The binder covers a patch of helices and neighbouring loops on 2-C-methyl-D-erythritol 4-phosphate cytidylyltransferase from Gardnerella vaginalis. This surface mixes isoleucines, prolines and aromatic rings with polar and charged side chains.

Target sequence: MHAVLLQAGGIGIRTGYNIPKQFIPVKEKPIIAHTLECFQNNDSVDEIYISCLTDWITTLRIICKNYNFTKVQHIFDGGKNIFESTSKCIDGIQQNINTNPLILIHEAVRPLVTSKMIEDSFYVAEKFGNAVACYEQIDETASIENCKITSLNFSQNLFVIQNPHTFRLKKLLWAYQHKNENFGYQGTAVLMNRLGETLHCSKGDRDCFKITYEEDIRRFEMLLNQRNHNQ

The binder is a 120-residue nanobody (VHH) that starts as: QVQLQESGGGLVQPGGSLRLSCTASESTSSPYRMGWYRQISGKERELVARILTYVGLTDYSDSVKGRFTITRDNTKNTVYLQMNSLKRGDTAVYYCNAKYYIGGKDIDIWGQGTQVTVSS

A model of the two together, with the target as the first chain:
């Protein structure tokens, strides 16, 4: 059984719109609806769960009803931060599912996730217990301090980590119960690594970027138009 | 400060129709959701219909679905409620509601209410 946990708790208001960025329309459809369609229409996805800003849950239900997102099983109230939101959601999913399914974790503001990324994430996680989407970093990277390059990274096999991340439900429950304050927290993959888990790379795509600023919305729209022209 | 101007209520016979209008005053922000709630005498306020103004998606209570239609005119910051096949049970004060998201805060604005009476 394959479930999705879609993270829609961000408030990002720096786009010139007076609504959270996951609800901004692109081609007359909210960004979160574009993302939900990717999972709704993928045969590898059985159920969808969403973590959402408290005040926007009703609006999200209206969106889901209007687009007939029938795989959406529950919308959870997001916590004060991403860790609390994810912890609440995996606890709530356990009450809904009595087995140990694969849970694919993805951000709502990454709407260009592809069917191949979704399917490979589940395939790698079925085979190896987890999957973390990665794509190759082809540019050299550097550390900078006070506008000076302090180090260059010229290691081969450097990859960028993105969404989706797929793990077993019981492993997620264990990990979130064993987090301590000394670990710091950036995301589920980092938490798992700090707890000693070996992570396995799945197919990424550099076009599956996180929408953060207004130019990202235009880039998303441009890529949608290219997709339509290549049909 | 945002204000809502409501119009269109009145007296109508069962089976008749009315059209309510609600206009949000001009401001630097636009509402992301507008709609109507009603208060039947002796009861609590209940949802009638609402619309996500920026994308046009709608939500109706079961009691009015198929009879009432909510629409928008974003050029005027206005929403309309077309009420068809009215029943005596639709008699209520109808309140317009607008929701804004300003500086990370969700803000509710309510109209003063419009009486709709369905009587023979």
């Amino acid at each position: 059984m394959h479930a999705v946990l879609l993270q829609a708790g961000g408030i990002g208001i720096r786009t010139g719109y007076n609504i959270p960025k996951q609800f901004i329309p692109v081609k007359e459809k909210p960004i979160i609806a574009h993302t939900l369609e990717c999972f709704q229409n993928n045969d590898s996805v059985d159920e969808i769960y969403i973590s959402c800003l408290t005040d926007w849950i009703t609006t999200l239900r209206i969106i889901c009803k209007n687009y007939n997102f029938t795989k959406v099983q529950h919308i959870f109230d997001g916590g004060k931060n991403i860790f609390e939101s994810t912890s609440k959601c995996i606890d709530g999913i356990q009450q809904n599912i009595n087995t140990n399914p694969l849970i694919l974790i993805h951000e709502a503001v990454r709407p260009l996730v592809t069917s191949k990324m979704i399917e490979d994430s589940f395939y790698v996680a079925e085979k190896f217990g987890n999957a973390v989407a990665c794509y190759e970093q082809i540019d050299e990277t550097a550390s900078i301090e006070n506008c000076k390059i302090t180090s260059l990274n010229f290691s081969q096999n450097l990859f960028v980590i993105q969404n989706p991340h797929t793990f077993r439900l019981k492993k997620l429950l264990w990990a979130y119960q064993h987090k301590n304050e000394n670990f710091g927290y950036q995301g589920t993959a980092v938490l798992m690594n700090r707890l000693g888990e070996t992570l396995h790379c799945s197919k990424g795509d550099r076009d599956c970027f996180k929408i953060t600023y207004e130019e990202d919305i235009r880039r998303f729209e441009m890529l949608l138009n290219q997709r339509n022209h290549n049909q | 400060q945002v204000q809502l101007q409501e119009s269109g209520g009145g007296l109508v016979q069962p089976g008749g129709s009315l059209r309510l209008s609600c206009t949000a005053s001009e401001s630097t922000s636009s509402p992301y959701r507008m709609g109507w709630y009603r208060q039947i005498s002796g009861k609590e306020r209940e949802l009638v219909a609402r619309i996500l103004t920026y994308v046009g998606l709608t939500d109706y209570s079961d009691s009015v679905k198929g009879r009432f239609t909510i629409t928008r005119d974003n050029t005027k910051n206005t929403v309309y409620l077309q009420m068809n096949s009215l029943k005596r049970g639709d008699t209520a004060v109808y309140y317009c509601n607008a929701k804004y998201y300003i500086g990370g805060k969700d803000i509710d604005i309510w109209g003063q209410g419009t009486q709709v009476t369905v009587s023979s």

Numbering is sequential along each chain and follows no antibody scheme. The helical part of the site lies mostly between target Asp55 and Tyr67, and the loops supply Asn18, Ile19, Pro20, Pro25 and Pro30, among others. All structures and outcomes here are computed, and none has been confirmed by experiment.

## Trial 1: Y54F

Y54F removes the hydroxyl from Tyr54 in the binder's CDR2, which rests against target Ile19 and Pro25. For this variant, predicted association is strongly disfavored relative to the running best, here the starting design. No reliable pose emerges, so the contacts cannot explain the loss.

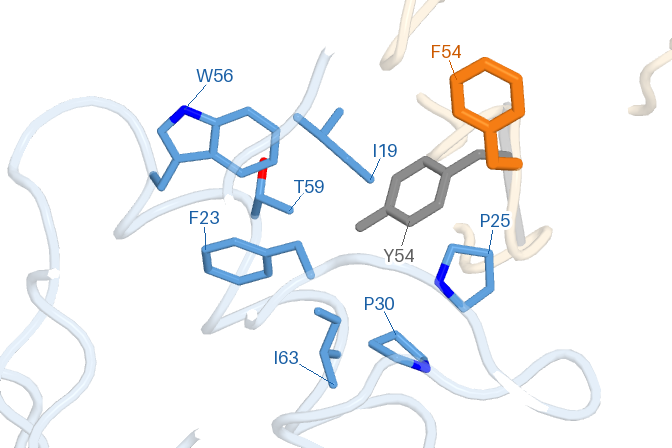
Y54F overlaid on the earlier pose near target Ile19, Phe23 and Pro25, with the old side chain gray, the new one orange and target residues blue. In every panel, a dashed line is a polar contact in that particular model; a bond that most other predictions lack is treated as absent in the text.

## Trial 2: R33T

R33T shortens Arg33 in CDR1, which lies against target Thr58 and hydrogen-bonds to Thr59. Placed in the running best, the change seems highly unfavorable to predicted binding. Threonine only grazes target Thr59 and is probably too short to replace either interaction.

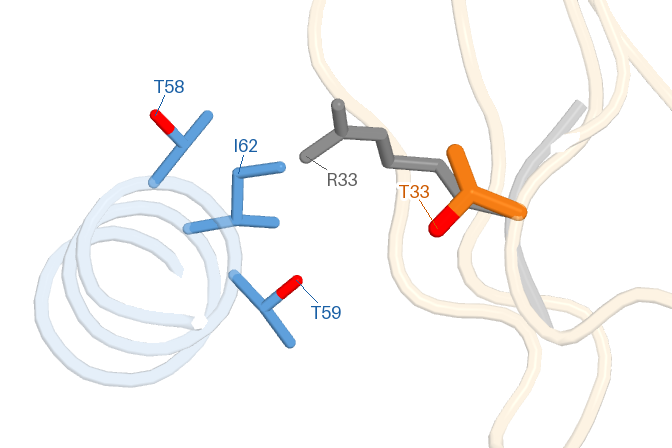
R33T beside target Thr58, Thr59 and Ile62.

## Trial 3: Y101S

Y101S removes the ring of Tyr101 in CDR3, which contacts target Ile13, Asn18, Ile19, Pro20 and Trp56. Built into the running best, it greatly loosens modelled binding. The variant cannot be placed with confidence, but serine presumably leaves this largely nonpolar patch uncovered.

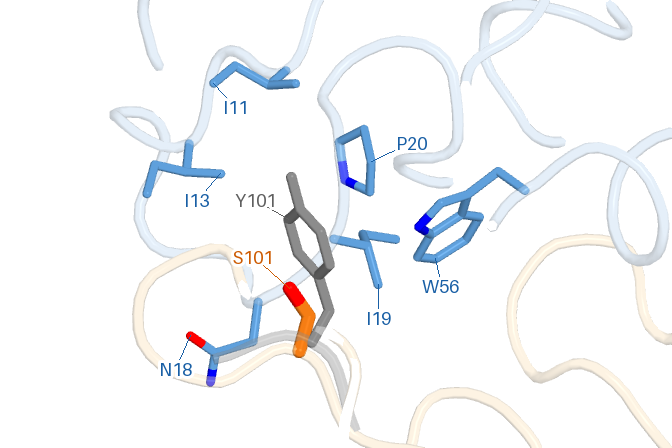
Y101S overlaid on the earlier pose among target Ile13, Asn18, Ile19, Pro20 and Trp56.

## Trial 4: D59N

D59N neutralizes Asp59 in CDR2, which touches target Ile62 and forms a salt bridge with target Lys65. Once it is made, the predicted interaction is severely undermined. The pose is uncertain, but asparagine is close to aspartate in size, which points to the lost charge.

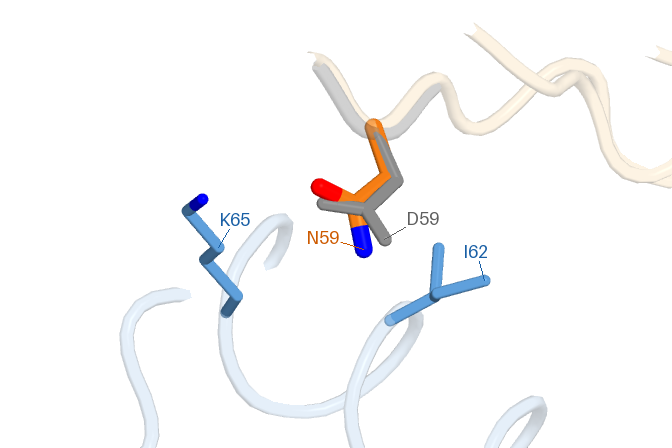
D59N overlaid on the earlier pose beside target Ile62 and Lys65.

## Trial 5: L57N

L57N puts an amide in place of Leu57 in CDR2, which nestles against target Ile63, Asn66 and Tyr67. It would seem to leave predicted affinity far lower. No dependable pose results, and a likely cause is the cost of burying a polar group where leucine sat.

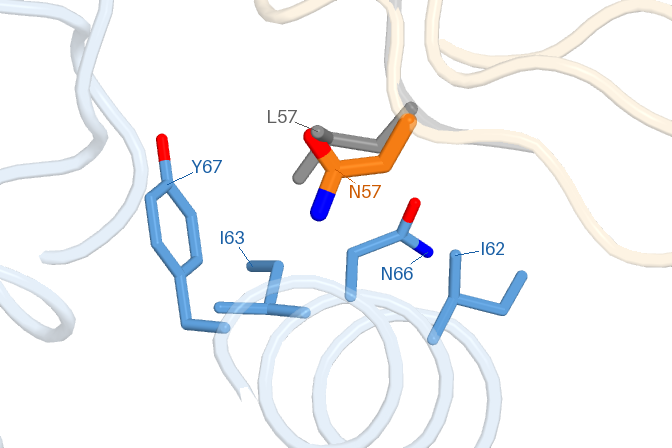
L57N overlaid on the earlier pose near target Ile63, Asn66 and Tyr67.

## Trial 6: Y101V

Y101V puts a small hydrophobic residue where binder Tyr101 spans the target's Ile19 loop and Trp56. For this variant, computed association falls far below the running best, and its placement is unresolved. Together with the serine result, this suggests that the site needs the ring's size and reach, beyond simple hydrophobicity.

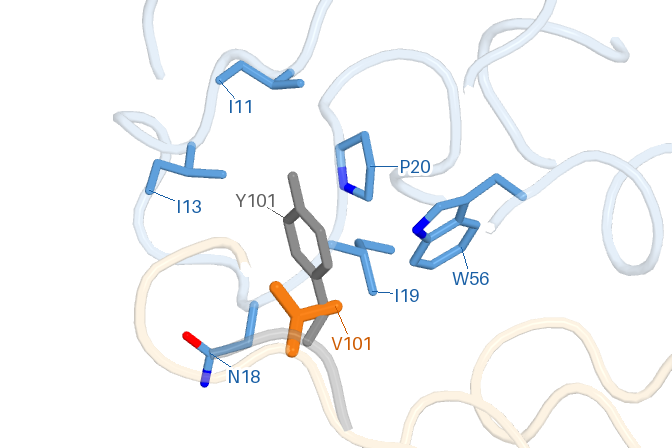
Y101V overlaid on the earlier pose near target Ile19, Pro20 and Trp56.

## Trial 7: L57P

L57P replaces the binder leucine that meets target Ile63, Asn66 and Tyr67 with proline. In the running best, it appears very unfavorable to predicted binding, and no convincing pose is found. Like asparagine, proline probably cannot reproduce leucine's packing, and it may also distort the CDR2 backbone.

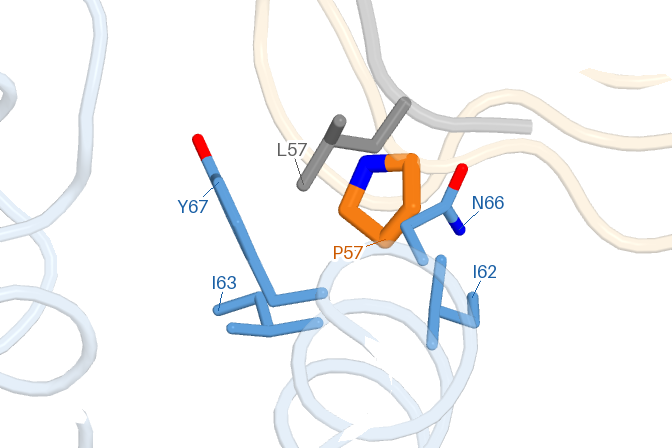
L57P overlaid on the earlier pose near target Ile63, Asn66 and Tyr67.

## Trial 8: G104P

G104P replaces Gly104 in CDR3, which only brushes target Ile13. Engineered into the running best, it is predicted to loosen binding sharply. The pose is unsettled, and so faint a contact hardly explains the loss. Proline may forbid a loop shape that glycine allows.

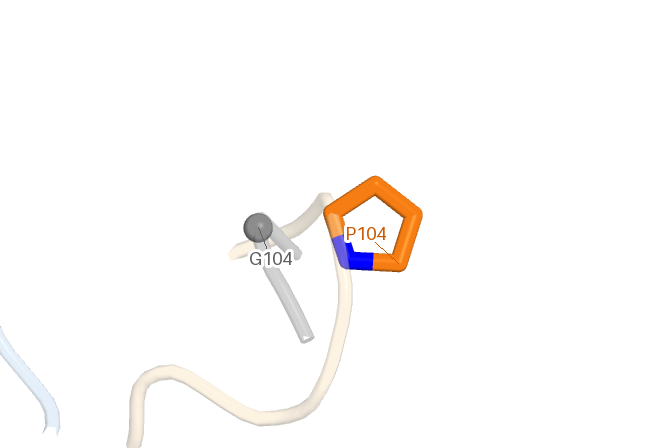
G104P overlaid on the earlier pose, with no target residue close enough to draw.

## Trial 9: R33I

R33I puts a branched hydrocarbon where binder Arg33 meets target Thr58 and Thr59. Once it is made, the modelled interaction is weakened, so the starting design remains the running best. Isoleucine scarcely reaches Thr59 and, like threonine, probably lacks the necessary length. Elsewhere, binder Tyr54 gains contact with target Tyr17, while binder Leu52 and Tyr101 lose target Ile63 and Asn18, respectively.

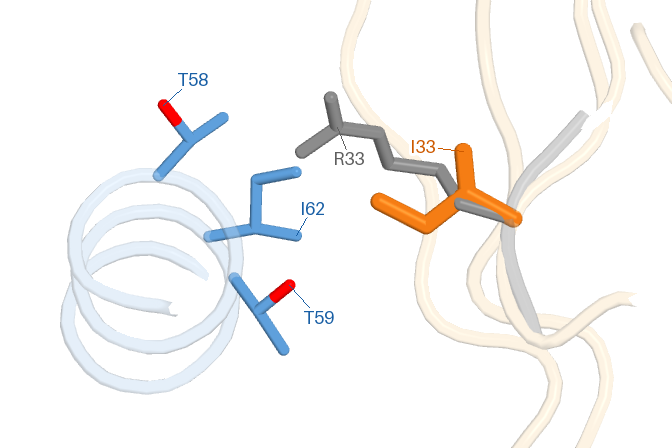
R33I beside target Thr58, Thr59 and Ile62.

## Trial 10: D106T

D106T removes the charge of Asp106 in CDR3, which sits against the likewise negative target Asp55. It would seem to leave predicted affinity higher, and it is carried forward. Threonine keeps the contact with Asp55, so relief of charge repulsion is the likely benefit. The gain comes even though binder Tyr32 loses touch with target Ile19.

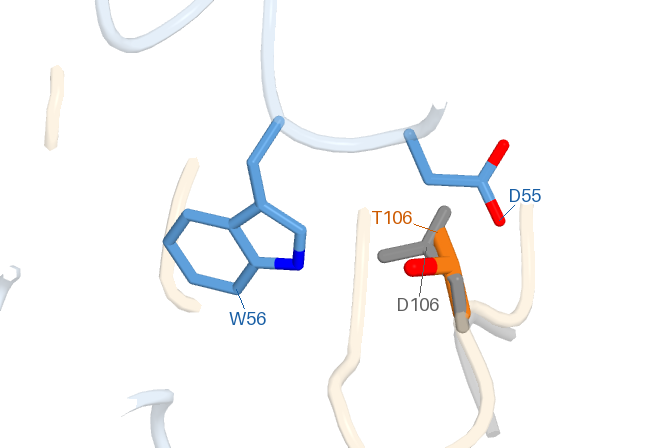
D106T beside target Asp55 and Trp56.

## Trial 11: Y54F

Y54F is now made in the design carrying Thr106, where binder Tyr54 touches target Ile19 and Pro25 and hydrogen-bonds to the backbone of Phe23. For this variant, predicted association is favored over the running best, and the change is kept.

Phenylalanine gives up the hydrogen bond and Pro25, and settles against target Ile19, Phe23, Trp56 and Thr59. Without a hydroxyl, the ring may fit more easily among these mostly nonpolar neighbours. The same change fared far worse in trial 1, so its effect appears to depend on binder position 106, for reasons the contacts do not reveal.

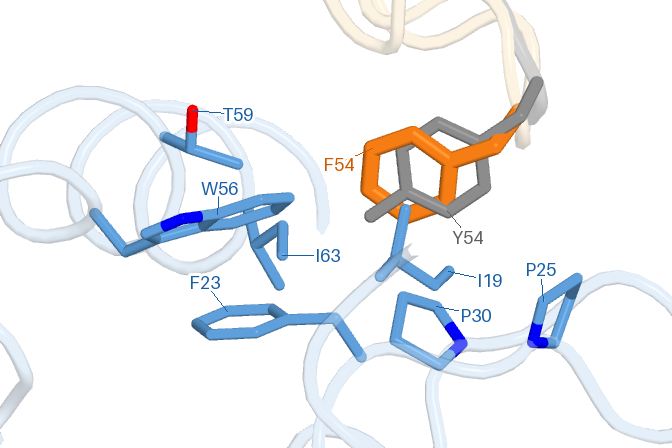
Y54F among target Ile19, Phe23, Pro25, Trp56 and Thr59.

## Trial 12: Y32M

Y32M puts a flexible chain in place of Tyr32 in CDR1, which leans on target Trp56. The change seems inconsequential for predicted binding and is not kept. Methionine still meets Trp56, suggesting that this contact needs no ring. Binder Tyr101 loses target Asn18 at no evident cost.

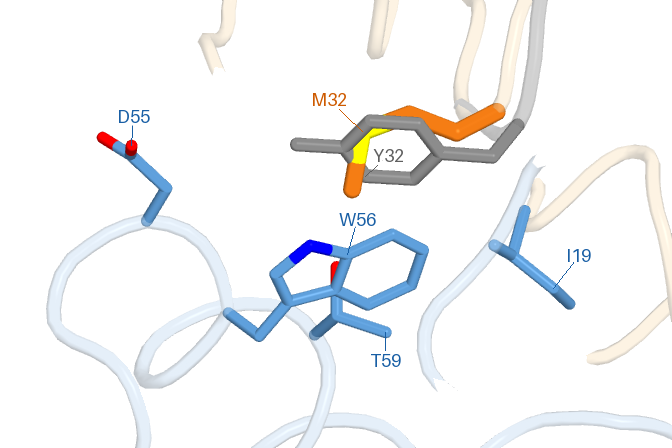
Y32M near target Ile19, Asp55, Trp56 and Thr59.

## Trial 13: V55I

V55I adds one carbon to Val55 in CDR2, which contacts target Pro25 and Pro30. Introduced into the running best, it roughly preserves modelled binding, and valine stays. Isoleucine retains both prolines and also reaches target Glu28 and Lys29, but touching these charged residues may add little hydrophobic burial.

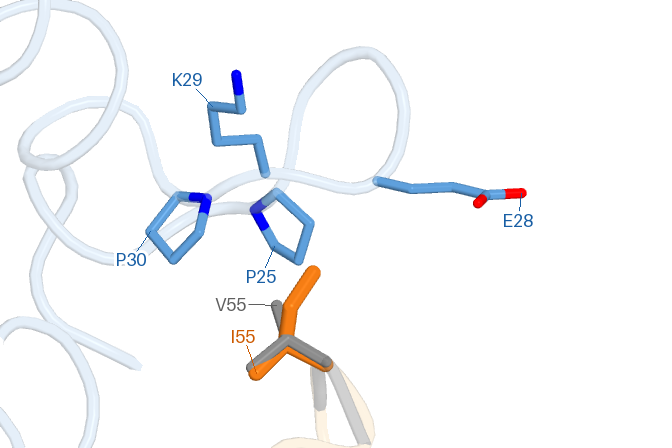
V55I beside target Pro25, Glu28, Lys29 and Pro30.

## Trial 14: D59L

D59L puts a nonpolar side chain where binder Asp59 touches target Ile62 and pairs with target Lys65. Once it is made, the predicted interaction is badly undermined. Leucine keeps Ile62 but loses the salt bridge. Binder Arg33 also loses both its contacts, and the backbone hydrogen bond from binder Thr58 to target Asn66 disappears. As with D59N, the missing charge is the likely cause, and the salt bridge may help hold neighbouring contacts in place.

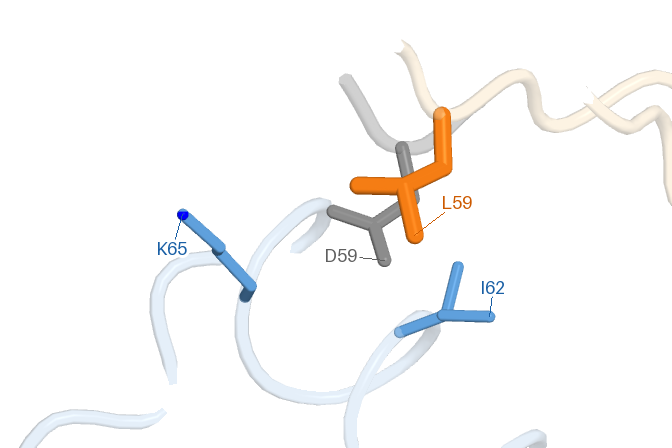
D59L beside target Ile62 and Lys65.

## Trial 15: Y32F

Y32F takes the hydroxyl off binder Tyr32, which rests on target Trp56. It would seem to leave predicted affinity about where it was, and tyrosine is retained. Phenylalanine touches both Trp56 and target Ile19. As with methionine, covering Trp56 appears to be enough.

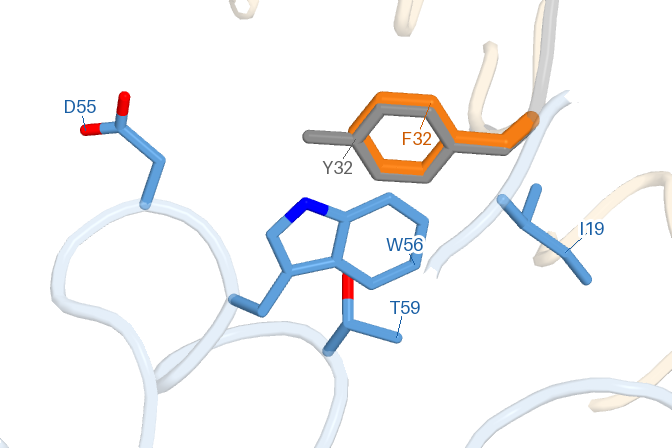
Y32F near target Ile19, Asp55, Trp56 and Thr59.

## Trial 16: R50N

R50N shortens and neutralizes Arg50 in CDR2, which lies against target Ile62. For this variant, computed association is on par with the running best, which stays unchanged. Asparagine still contacts Ile62, so arginine's charge and length appear dispensable here.

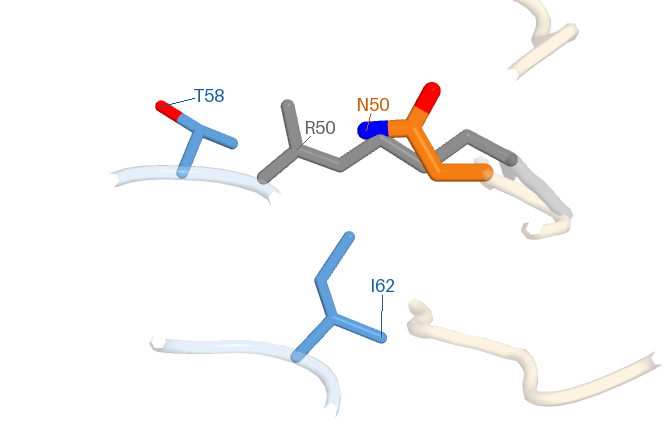
R50N beside target Thr58 and Ile62.

## The overall best and what the target favors

The best design carries D106T and Y54F. Its interface is modelled with confidence, and its predicted binding is far better than that of the start.

Final sequence: QVQLQESGGGLVQPGGSLRLSCTASESTSSPYRMGWYRQISGKERELVARILTFVGLTDYSDSVKGRFTITRDNTKNTVYLQMNSLKRGDTAVYYCNAKYYIGGKTIDIWGQGTQVTVSS

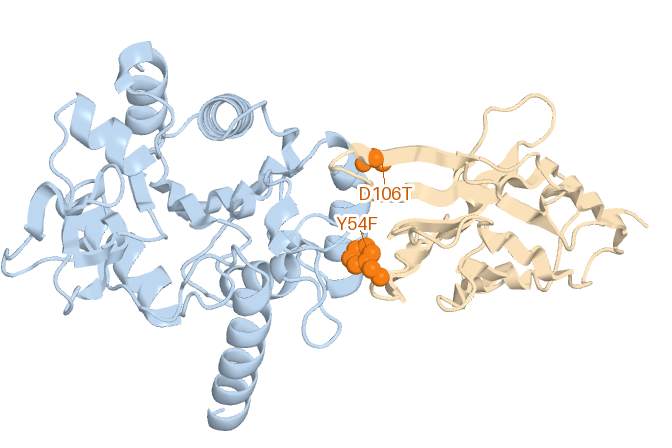
The final complex, with the target pale blue, the binder pale orange and the side chains from Y54F and D106T as orange spheres.

The predictions favor a binder that covers the target's nonpolar surface with substantial side chains: a large ring at 101 against target Ile19, Pro20 and Trp56, and leucine at 57 against target Ile63 and Tyr67. They also favor two polar anchors, a negative charge at 59 facing target Lys65 and a long hydrogen-bond donor at 33 reaching target Thr59. Opposite target Asp55, neutral threonine at 106 is preferred, and with it in place, so is phenylalanine at 54.

Binder positions 32, 50 and 55 tolerate the replacements tried, though extra contacts there bring no clear predicted gain. The predictions argue against shrinking Tyr101 or Arg33, neutralizing Asp59, putting asparagine or proline at 57 or proline at 104, and leaving a negative charge at 106.